# A nanobody against a bacterial cupin domain-containing protein

Target sequence: MKMTTTVKNAALDGSDFAPGLREYFEYRDTGVKEATGGMYAAHVIRAVAGKEVEPLWHTHTVGFQLFFVLQGWVEFEYEDIGVVRLEKGGSAFQPPNVRHRELRHSDDLEVLEIVSPAAFATSIVEEK

Starting nanobody (numbered sequentially along the chain): EVQLVESGGGLVQAGGSLRLSCVASGITLIGKAMAWYRQPPGNERDWVATIYDDYAKYADSVKGRFTVSRDNAKNTLYLQMNSLEPEDTATYYCWDALDEIWGQGTLVTVSS

Backbone model:
Amino acid sequence: MKMTTTVKNAALDGSDFAPGLREYFEYRDTGVKEATGGMYAAHVIRAVAGKEVEPLWHTHTVGFQLFFVLQGWVEFEYEDIGVVRLEKGGSAFQPPNVRHRELRHSDDLEVLEIVSPAAFATSIVEEK
Amino acid sequence: EVQLVESGGGLVQAGGSLRLSCVASGITLIGKAMAWYRQPPGNERDWVATIYDDYAKYADSVKGRFTVSRDNAKNTLYLQMNSLEPEDTATYYCWDALDEIWGQGTLVTVSS
Repeated sequence: MKMTTTVKNAALDGSDFAPGLREYFEYRDTGVKEATGGMYAAHVIRAVAGKEVEPLWHTHTVGFQLFFVLQGWVEFEYEDIGVVRLEKGGSAFQPPNVRHRELRHSDDLEVLEIVSPAAFATSIVEEK
Repeated sequence: EVQLVESGGGLVQAGGSLRLSCVASGITLIGKAMAWYRQPPGNERDWVATIYDDYAKYADSVKGRFTVSRDNAKNTLYLQMNSLEPEDTATYYCWDALDEIWGQGTLVTVSS
């Protein structure tokens, strides 16, 4: 039951993206969840062009969560630091249960998301 | 068919200890990251600890006081909680991260 080296290349036509929880994003699996038995997950998330974000405040029950922008840009609002804009090469570490929301993103947004453990609950909350 | 059942919760005075158990049925714990979460009254679930094989990680708030472990022969996950504080009062859940399965929870109440 050891973790094993896992290698996955992206499909050039984007056929390896699948719908996720939100209609404005699609997800590409990297195999990390299965390779680590659920200790970690890593996904490439891309925007579905023409779909708008619903900017609801929420929290996540993560131990660790990192976003890294691969393409385009995204704007988040965090209760503790306010509005931030991440562009290509930008990153955000989100601690457990931080209150935040996504305000907007570019149509061409792609981000890498790394979390631990591999899945978590999301709760919609009110500001303040 | 597949279940995670927590037990061992109860009322304990501050400074005391409890050991929680999570028994799995219908699945094996082998090859899986297993986690403990807790939900304080009126709050969201908070991550407590994760174990994969013999590698474990802990939230800062419990580090040094709590120990996660498992017994593969009994298909059981454990959480040893020492030096309990009133802030540790919560319903404790086990979580199979790979299969995304929650247990039903066990209540721990720590009185001053």

All structures and binding outcomes described here were predicted by computer, and none was measured.

## CDR1 and CDR2 at the target's N-terminus

The G31D/Y52R variant's predicted grip on the target was far looser than that of its parent, the starting design. In CDR2, Y52 had hydrogen-bonded to the backbone of target M1 and rested against target M3, T36, G37 and M39, while G31 in CDR1 only grazed the target. The variant could not be placed reliably. A flexible, charged arginine may be a poor substitute for a ring among methionines.

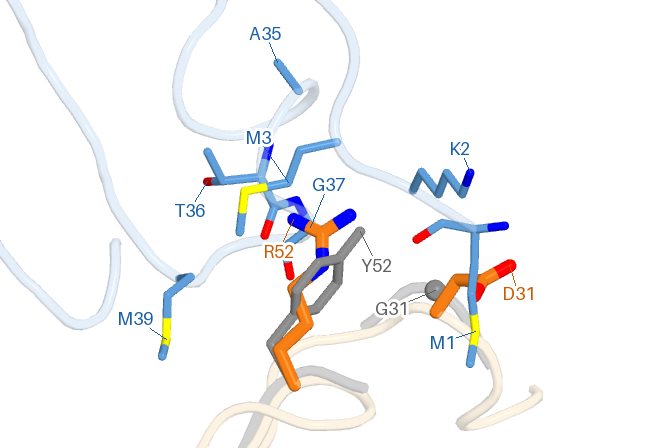
G31D/Y52R overlaid on the parent's pose near target M1, M3, G37 and M39, with old side chains gray, new ones orange and target residues blue. These views use one predicted model apiece and draw its polar contacts as dashes; the discussion ignores those that don't recur across predictions.

The Y52N/Y55N variant was predicted to bind far less tightly than the parent. Both CDR2 tyrosines had leaned on target M39, and without them no dependable binding mode emerged. Small, polar asparagines probably could not cover the same nonpolar surface.

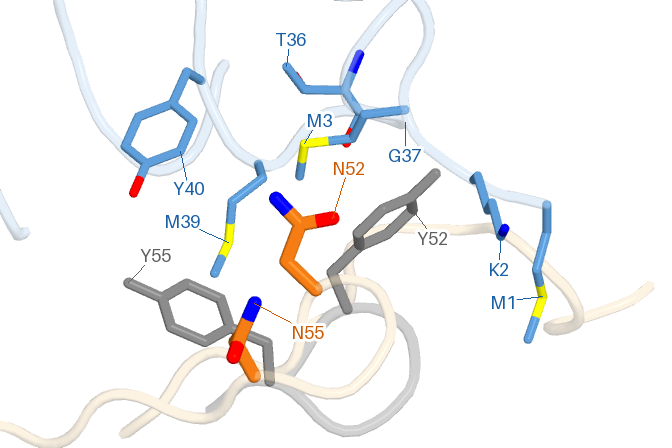
Y52N/Y55N overlaid on the parent's pose beside target M1, M3, M39 and Y40.

## CDR3 near target A119, with changes in the other loops

Where G31D/W95F was made, computed affinity climbed, and this variant became the parent. Binder D31 now lay against target M1 and hydrogen-bonded to its backbone, where glycine had hardly made contact. In CDR3, the smaller F95 ring kept tryptophan's contact with target A119. Binder Y55 also gained packing and a hydrogen bond with target Y40. The added polar contacts may explain the gain, but neither change was tested alone.

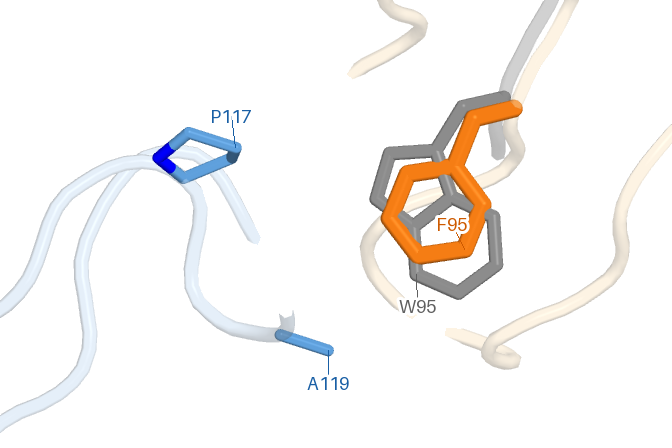
W95F beside target P117 and A119.

F95M/A97W made the nanobody a much looser binder than the parent in the prediction. Binder F95 had sat against target A119, and A97 had lightly brushed target K33, G38 and P117 through A119. The variant had no trustworthy placement. Tryptophan may have been too bulky for this spot, though losing the ring at position 95 could also have mattered.

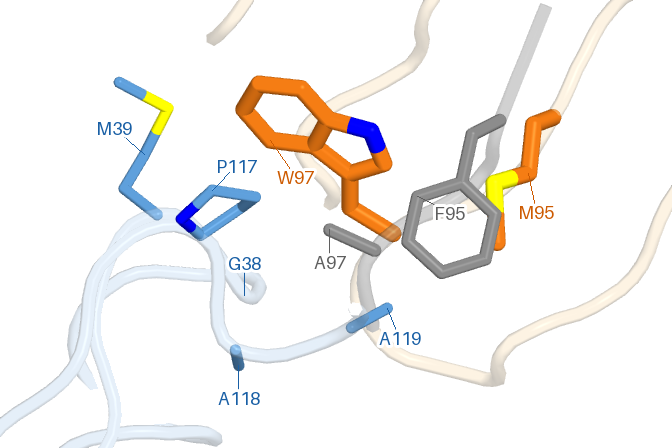
F95M/A97W with target G38, M39 and P117 through A119.

With Y52Q/L98Q, the binder was expected to bind far less tightly. Binder Y52 had covered the patch around target M3 and M39, and L98 in CDR3 had lain across target K33, G37 and G38. No convincing complex formed. Glycines leave the backbone exposed for close packing, which polar glutamines probably exploited less well than a ring and a leucine.

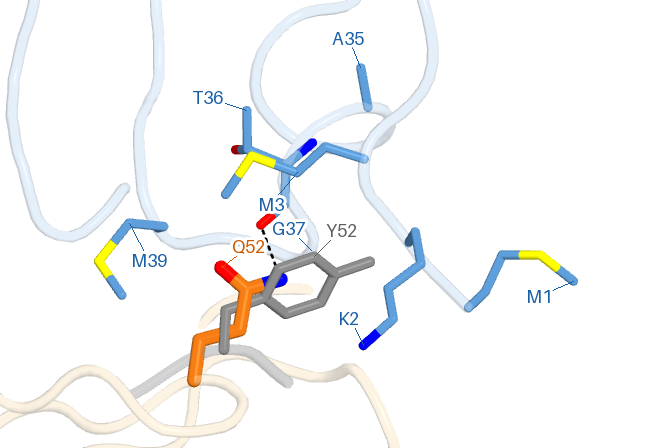
Y52Q among target M1, M3, T36, G37 and M39.

## The surface around target G37 and M39

The D31W/Y52N variant formed a much weaker modelled complex than the parent did. The nanobody also bound in a different orientation. Binder position 31 left target M1, and its tryptophan settled on target K33, E34, G37 and G38. Binder N52 lay away from the methionines, touching target A18 and P19 and hydrogen-bonding to the proline's backbone. These new contacts apparently did not make up for the old ones.

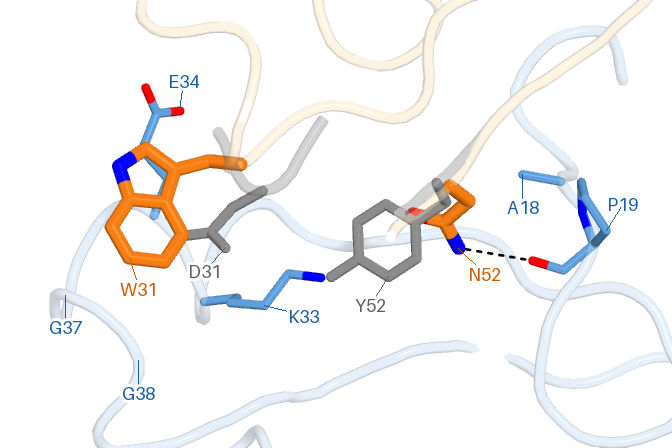
D31W/Y52N, with the parent overlaid on the variant's pose, near target A18, P19, K33, E34, G37 and G38.

The Y55M/K57G variant's computed hold on the target was looser than the parent's. In CDR2, Y55 had touched target M39 and Y40 and hydrogen-bonded to the latter, whereas M55 turned to target M3. Binder K57 had also rested on target M39, but glycine made no lasting contact. Uncovering this part of the target was a plausible cause.

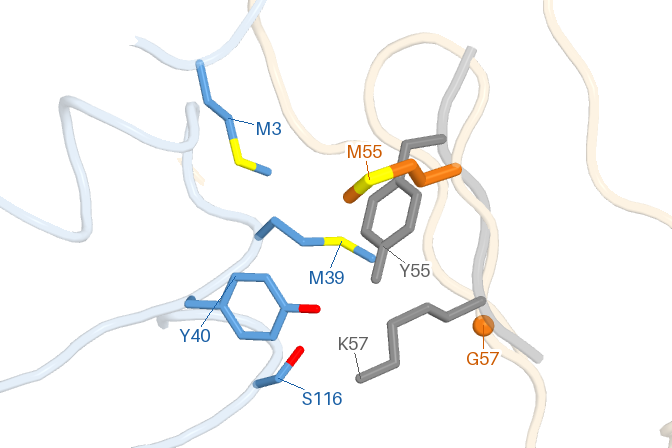
Y55M/K57G near target M3, M39, Y40 and S116.

Taken as a pair, T50E/A97Y was predicted to weaken binding greatly. In CDR2, T50 had packed against target M39, while E50 only skimmed it and target P117. Binder Y97 pressed on target G38 and P117 more fully than alanine had. Elsewhere, however, binder A33 lost its packing on target G38, and framework Y37 lost both its packing and its hydrogen bond with target T61. The larger side chains may have propped the surfaces apart.

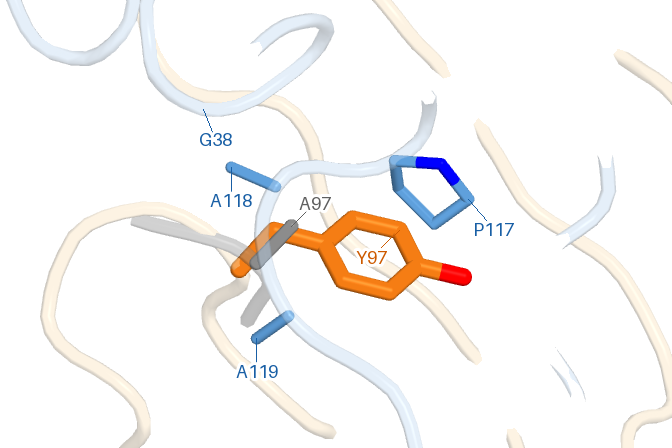
A97Y beside target G38, P117, A118 and A119.

Where K32Y/Y52F was made, predicted affinity slipped. Position 32 in CDR1 only grazed target G37 with either side chain. Binder F52 kept the tyrosine's packing partners and lay against target M1, but the hydrogen bond to that residue's backbone was gone, as was the packing of binder Y55 on target Y40. The loss was milder than in the earlier variants that replaced Y52, suggesting that the ring did much of the work. The hydroxyl's share could not be separated from the effect of K32Y.

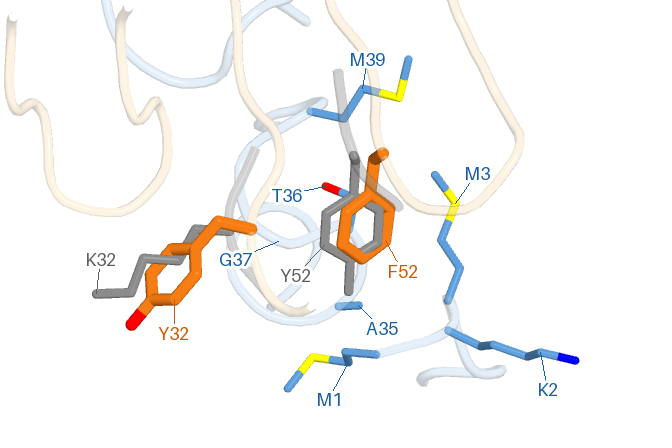
K32Y/Y52F near target M1, M3, T36, G37 and M39.

## Target K33 and the methionine patch

A97N/E100D gave a far looser modelled binder than the parent. In CDR3, E100 had formed a salt bridge with target K33 and touched target A119, while A97 had only glancing contacts. The variant's position remained uncertain. The shorter aspartate may have fallen short of the lysine, and asparagine, like the larger residues tried at position 97, may have needed too much room.

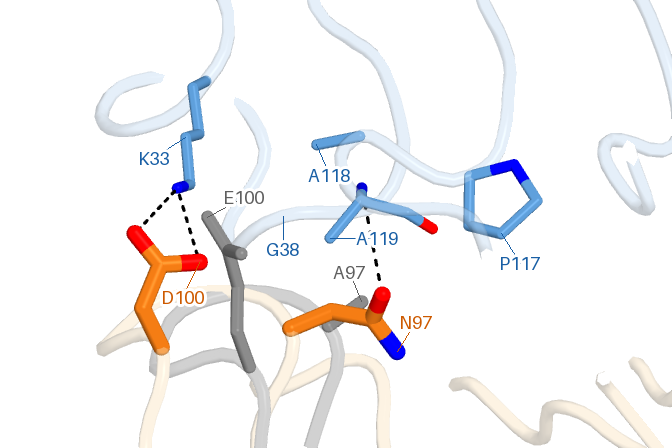
A97N/E100D with target K33, G38 and P117 through A119.

With D31A/Y52R, the binder was expected to bind much less tightly. Both original residues had hydrogen-bonded to the backbone of target M1, and no reliable arrangement was found without them. Alanine's side chain cannot hydrogen-bond, and arginine probably could not reproduce the tyrosine's packing.

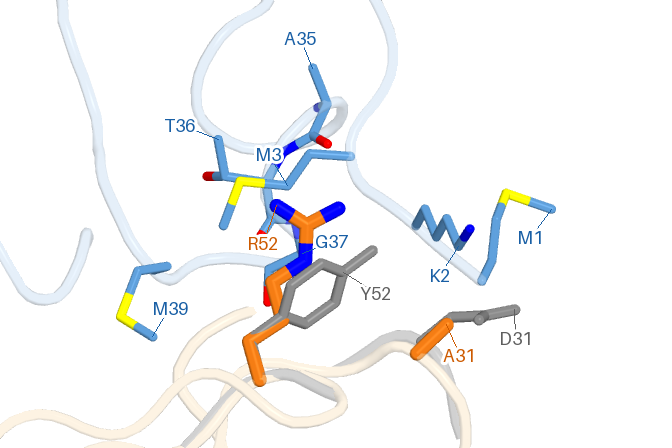
D31A/Y52R overlaid on the parent's pose near target M1, M3, G37 and M39.

The complex with the Y52R/Y55N variant was computed to be far weaker than the parent's. The changes removed both binder rings from target M39, along with the hydroxyl that had bonded to target Y40. The nanobody found no well-defined position, consistent with this patch preferring aromatic cover.

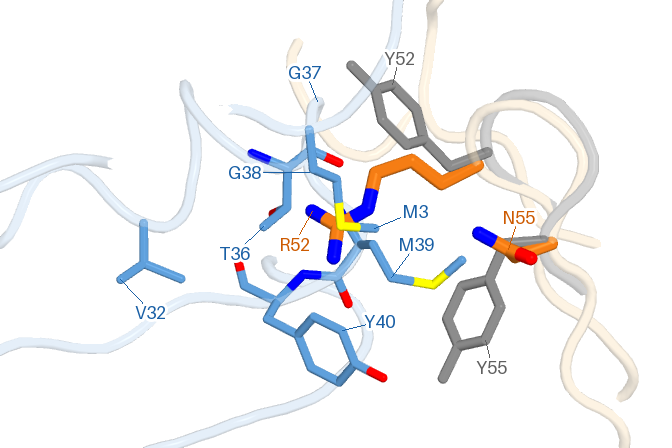
Y52R/Y55N overlaid on the parent's pose beside target M3, G37, M39 and Y40.

The I30S/L98F variant's predicted grip was tighter than before, and it became the parent. Binder F98 kept leucine's contacts with target K33, G37 and G38, reached target E34, and hydrogen-bonded through its own backbone to target K33. In CDR1, S30 just brushed target M1, where isoleucine had made no steady contact. Binder E44, Y52 and D53 gained packing on target N97, M1 and K2, respectively. Meanwhile, binder Y55 let go of target Y40, and binder E100 lost its salt bridge. A flat ring plausibly suited the end of this target helix, although I30S may have contributed.

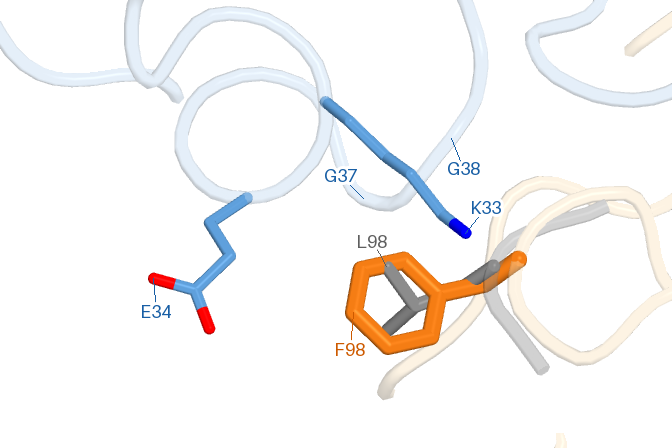
L98F against target K33, E34, G37 and G38.

## CDR2 beside target M1 and K2, and the CDR3 contacts

The K32R/D53I variant was predicted to bind more tightly than the parent, and it took the parent's place. Binder R32 only grazed target G37, as lysine had. In CDR2, I53 met the same target residues as aspartate, M1 and K2. Binder K57 gained packing on target M39, while binder Y52 and F98 lost theirs on target M1 and G38, respectively. Isoleucine may better match methionine and the hydrocarbon part of lysine, but the contacts did not clearly explain the gain.

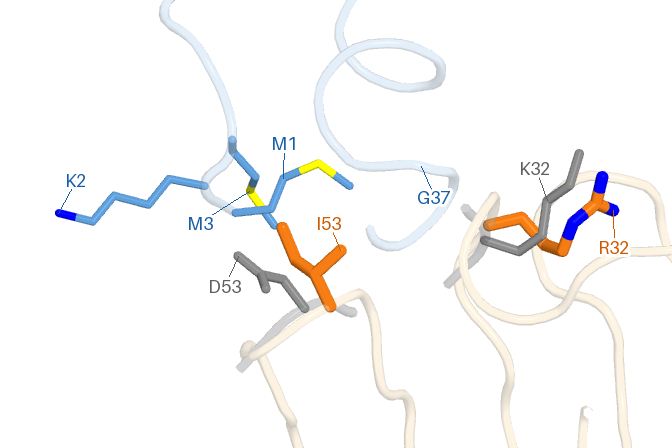
K32R/D53I near target M1, K2, M3 and G37.

Where Y52R/F95W was made, modelled affinity fell sharply. In this parent, binder Y52 lay on target M3, T36, G37 and M39 without its earlier hydrogen bond, and binder F95 touched target A119. The variant could not be positioned with confidence. Since the starting design had accommodated W95, the loss of the tyrosine ring was the likelier cause.

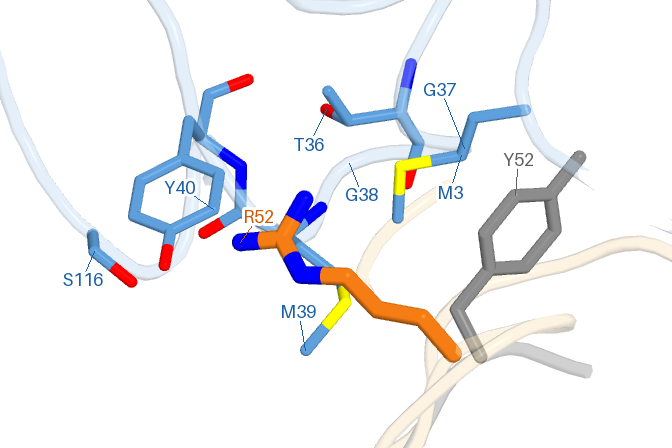
Y52R overlaid on the parent's pose among target M3, T36, G37, M39 and Y40.

I53V/D96E made the nanobody a looser predicted binder than the parent. The shorter V53 kept its contact with target M1 but lost target K2. In CDR3, D96 had lightly touched target A119, and E96 made no persistent contact. Binder Y37 and F98 gained packing on target P117 and G38, respectively, without offsetting the loss. Isoleucine's extra reach may have mattered, though an effect of E96 on loop shape was also possible.

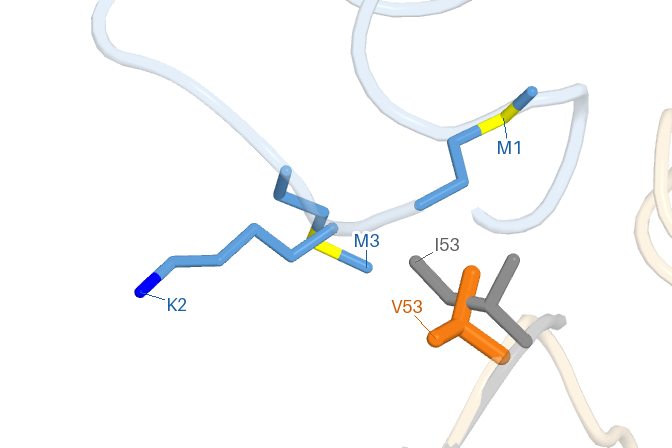
I53V beside target M1, K2 and M3.

With F98E/E100I, the binder was expected to bind far less tightly. Binder F98 had covered target K33, E34 and G37, with a hydrogen bond from its backbone to the lysine, while binder E100 only skimmed target A119 through A121. No credible binding mode emerged. Glutamate at position 98 removed a nonpolar surface and may have brought a repelling charge near target E34.

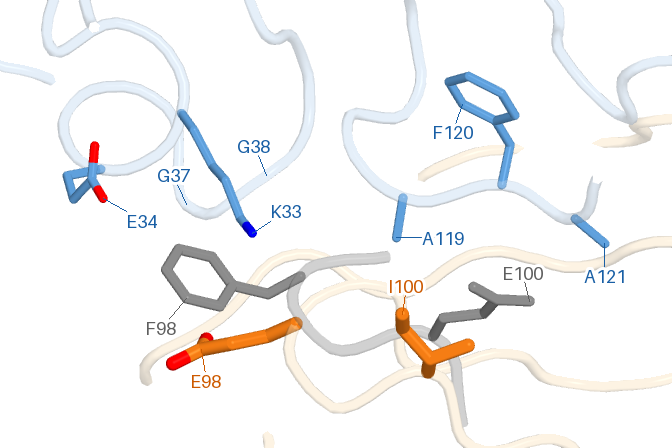
F98E/E100I overlaid on the parent's pose near target K33, E34, G37 and A119 through A121.

## The whole interface

The best design carried I30S/G31D/K32R/D53I/W95F/L98F and was predicted to bind far more tightly than the starting nanobody.

Final sequence: EVQLVESGGGLVQAGGSLRLSCVASGITLSDRAMAWYRQPPGNERDWVATIYIDYAKYADSVKGRFTVSRDNAKNTLYLQMNSLEPEDTATYYCFDAFDEIWGQGTLVTVSS

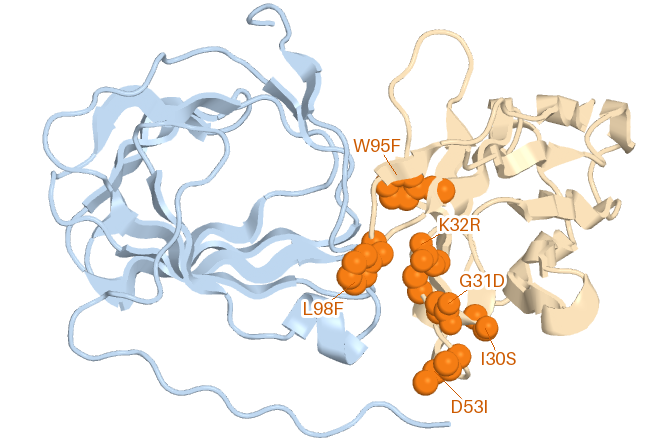
The final complex, with the target pale blue, the binder pale orange and side chains that differ from the start as orange spheres.

The predictions favored nonpolar and aromatic cover over the target's N-terminus and its stretch from K33 to Y40. In CDR2, this meant tyrosines at 52 and 55 on target M3 and M39, supported by T50 and K57, and isoleucine at 53 against target M1 and K2. In CDR3, it meant phenylalanines at 95 on target A119 and at 98 on the helix end, with a small alanine at 97 whose backbone bonded to that of target A119. Aspartate at binder position 31 also accompanied a gain. Because changes came in pairs, each preference remained an inference.

Unchanged binder residues completed the modelled interface. A33 formed a backbone hydrogen bond with target G37. In the framework, Y37 bonded to target T61, W47 lay on target G63 and P117, R45 and D46 bonded to target N97, and E44 formed a salt bridge with target R99.

The predictions disfavored every variant that replaced binder Y52, especially those that removed its ring. They also went against variants that removed Y55, enlarged A97, put a charge at position 50, or placed a polar or acidic side chain at position 98.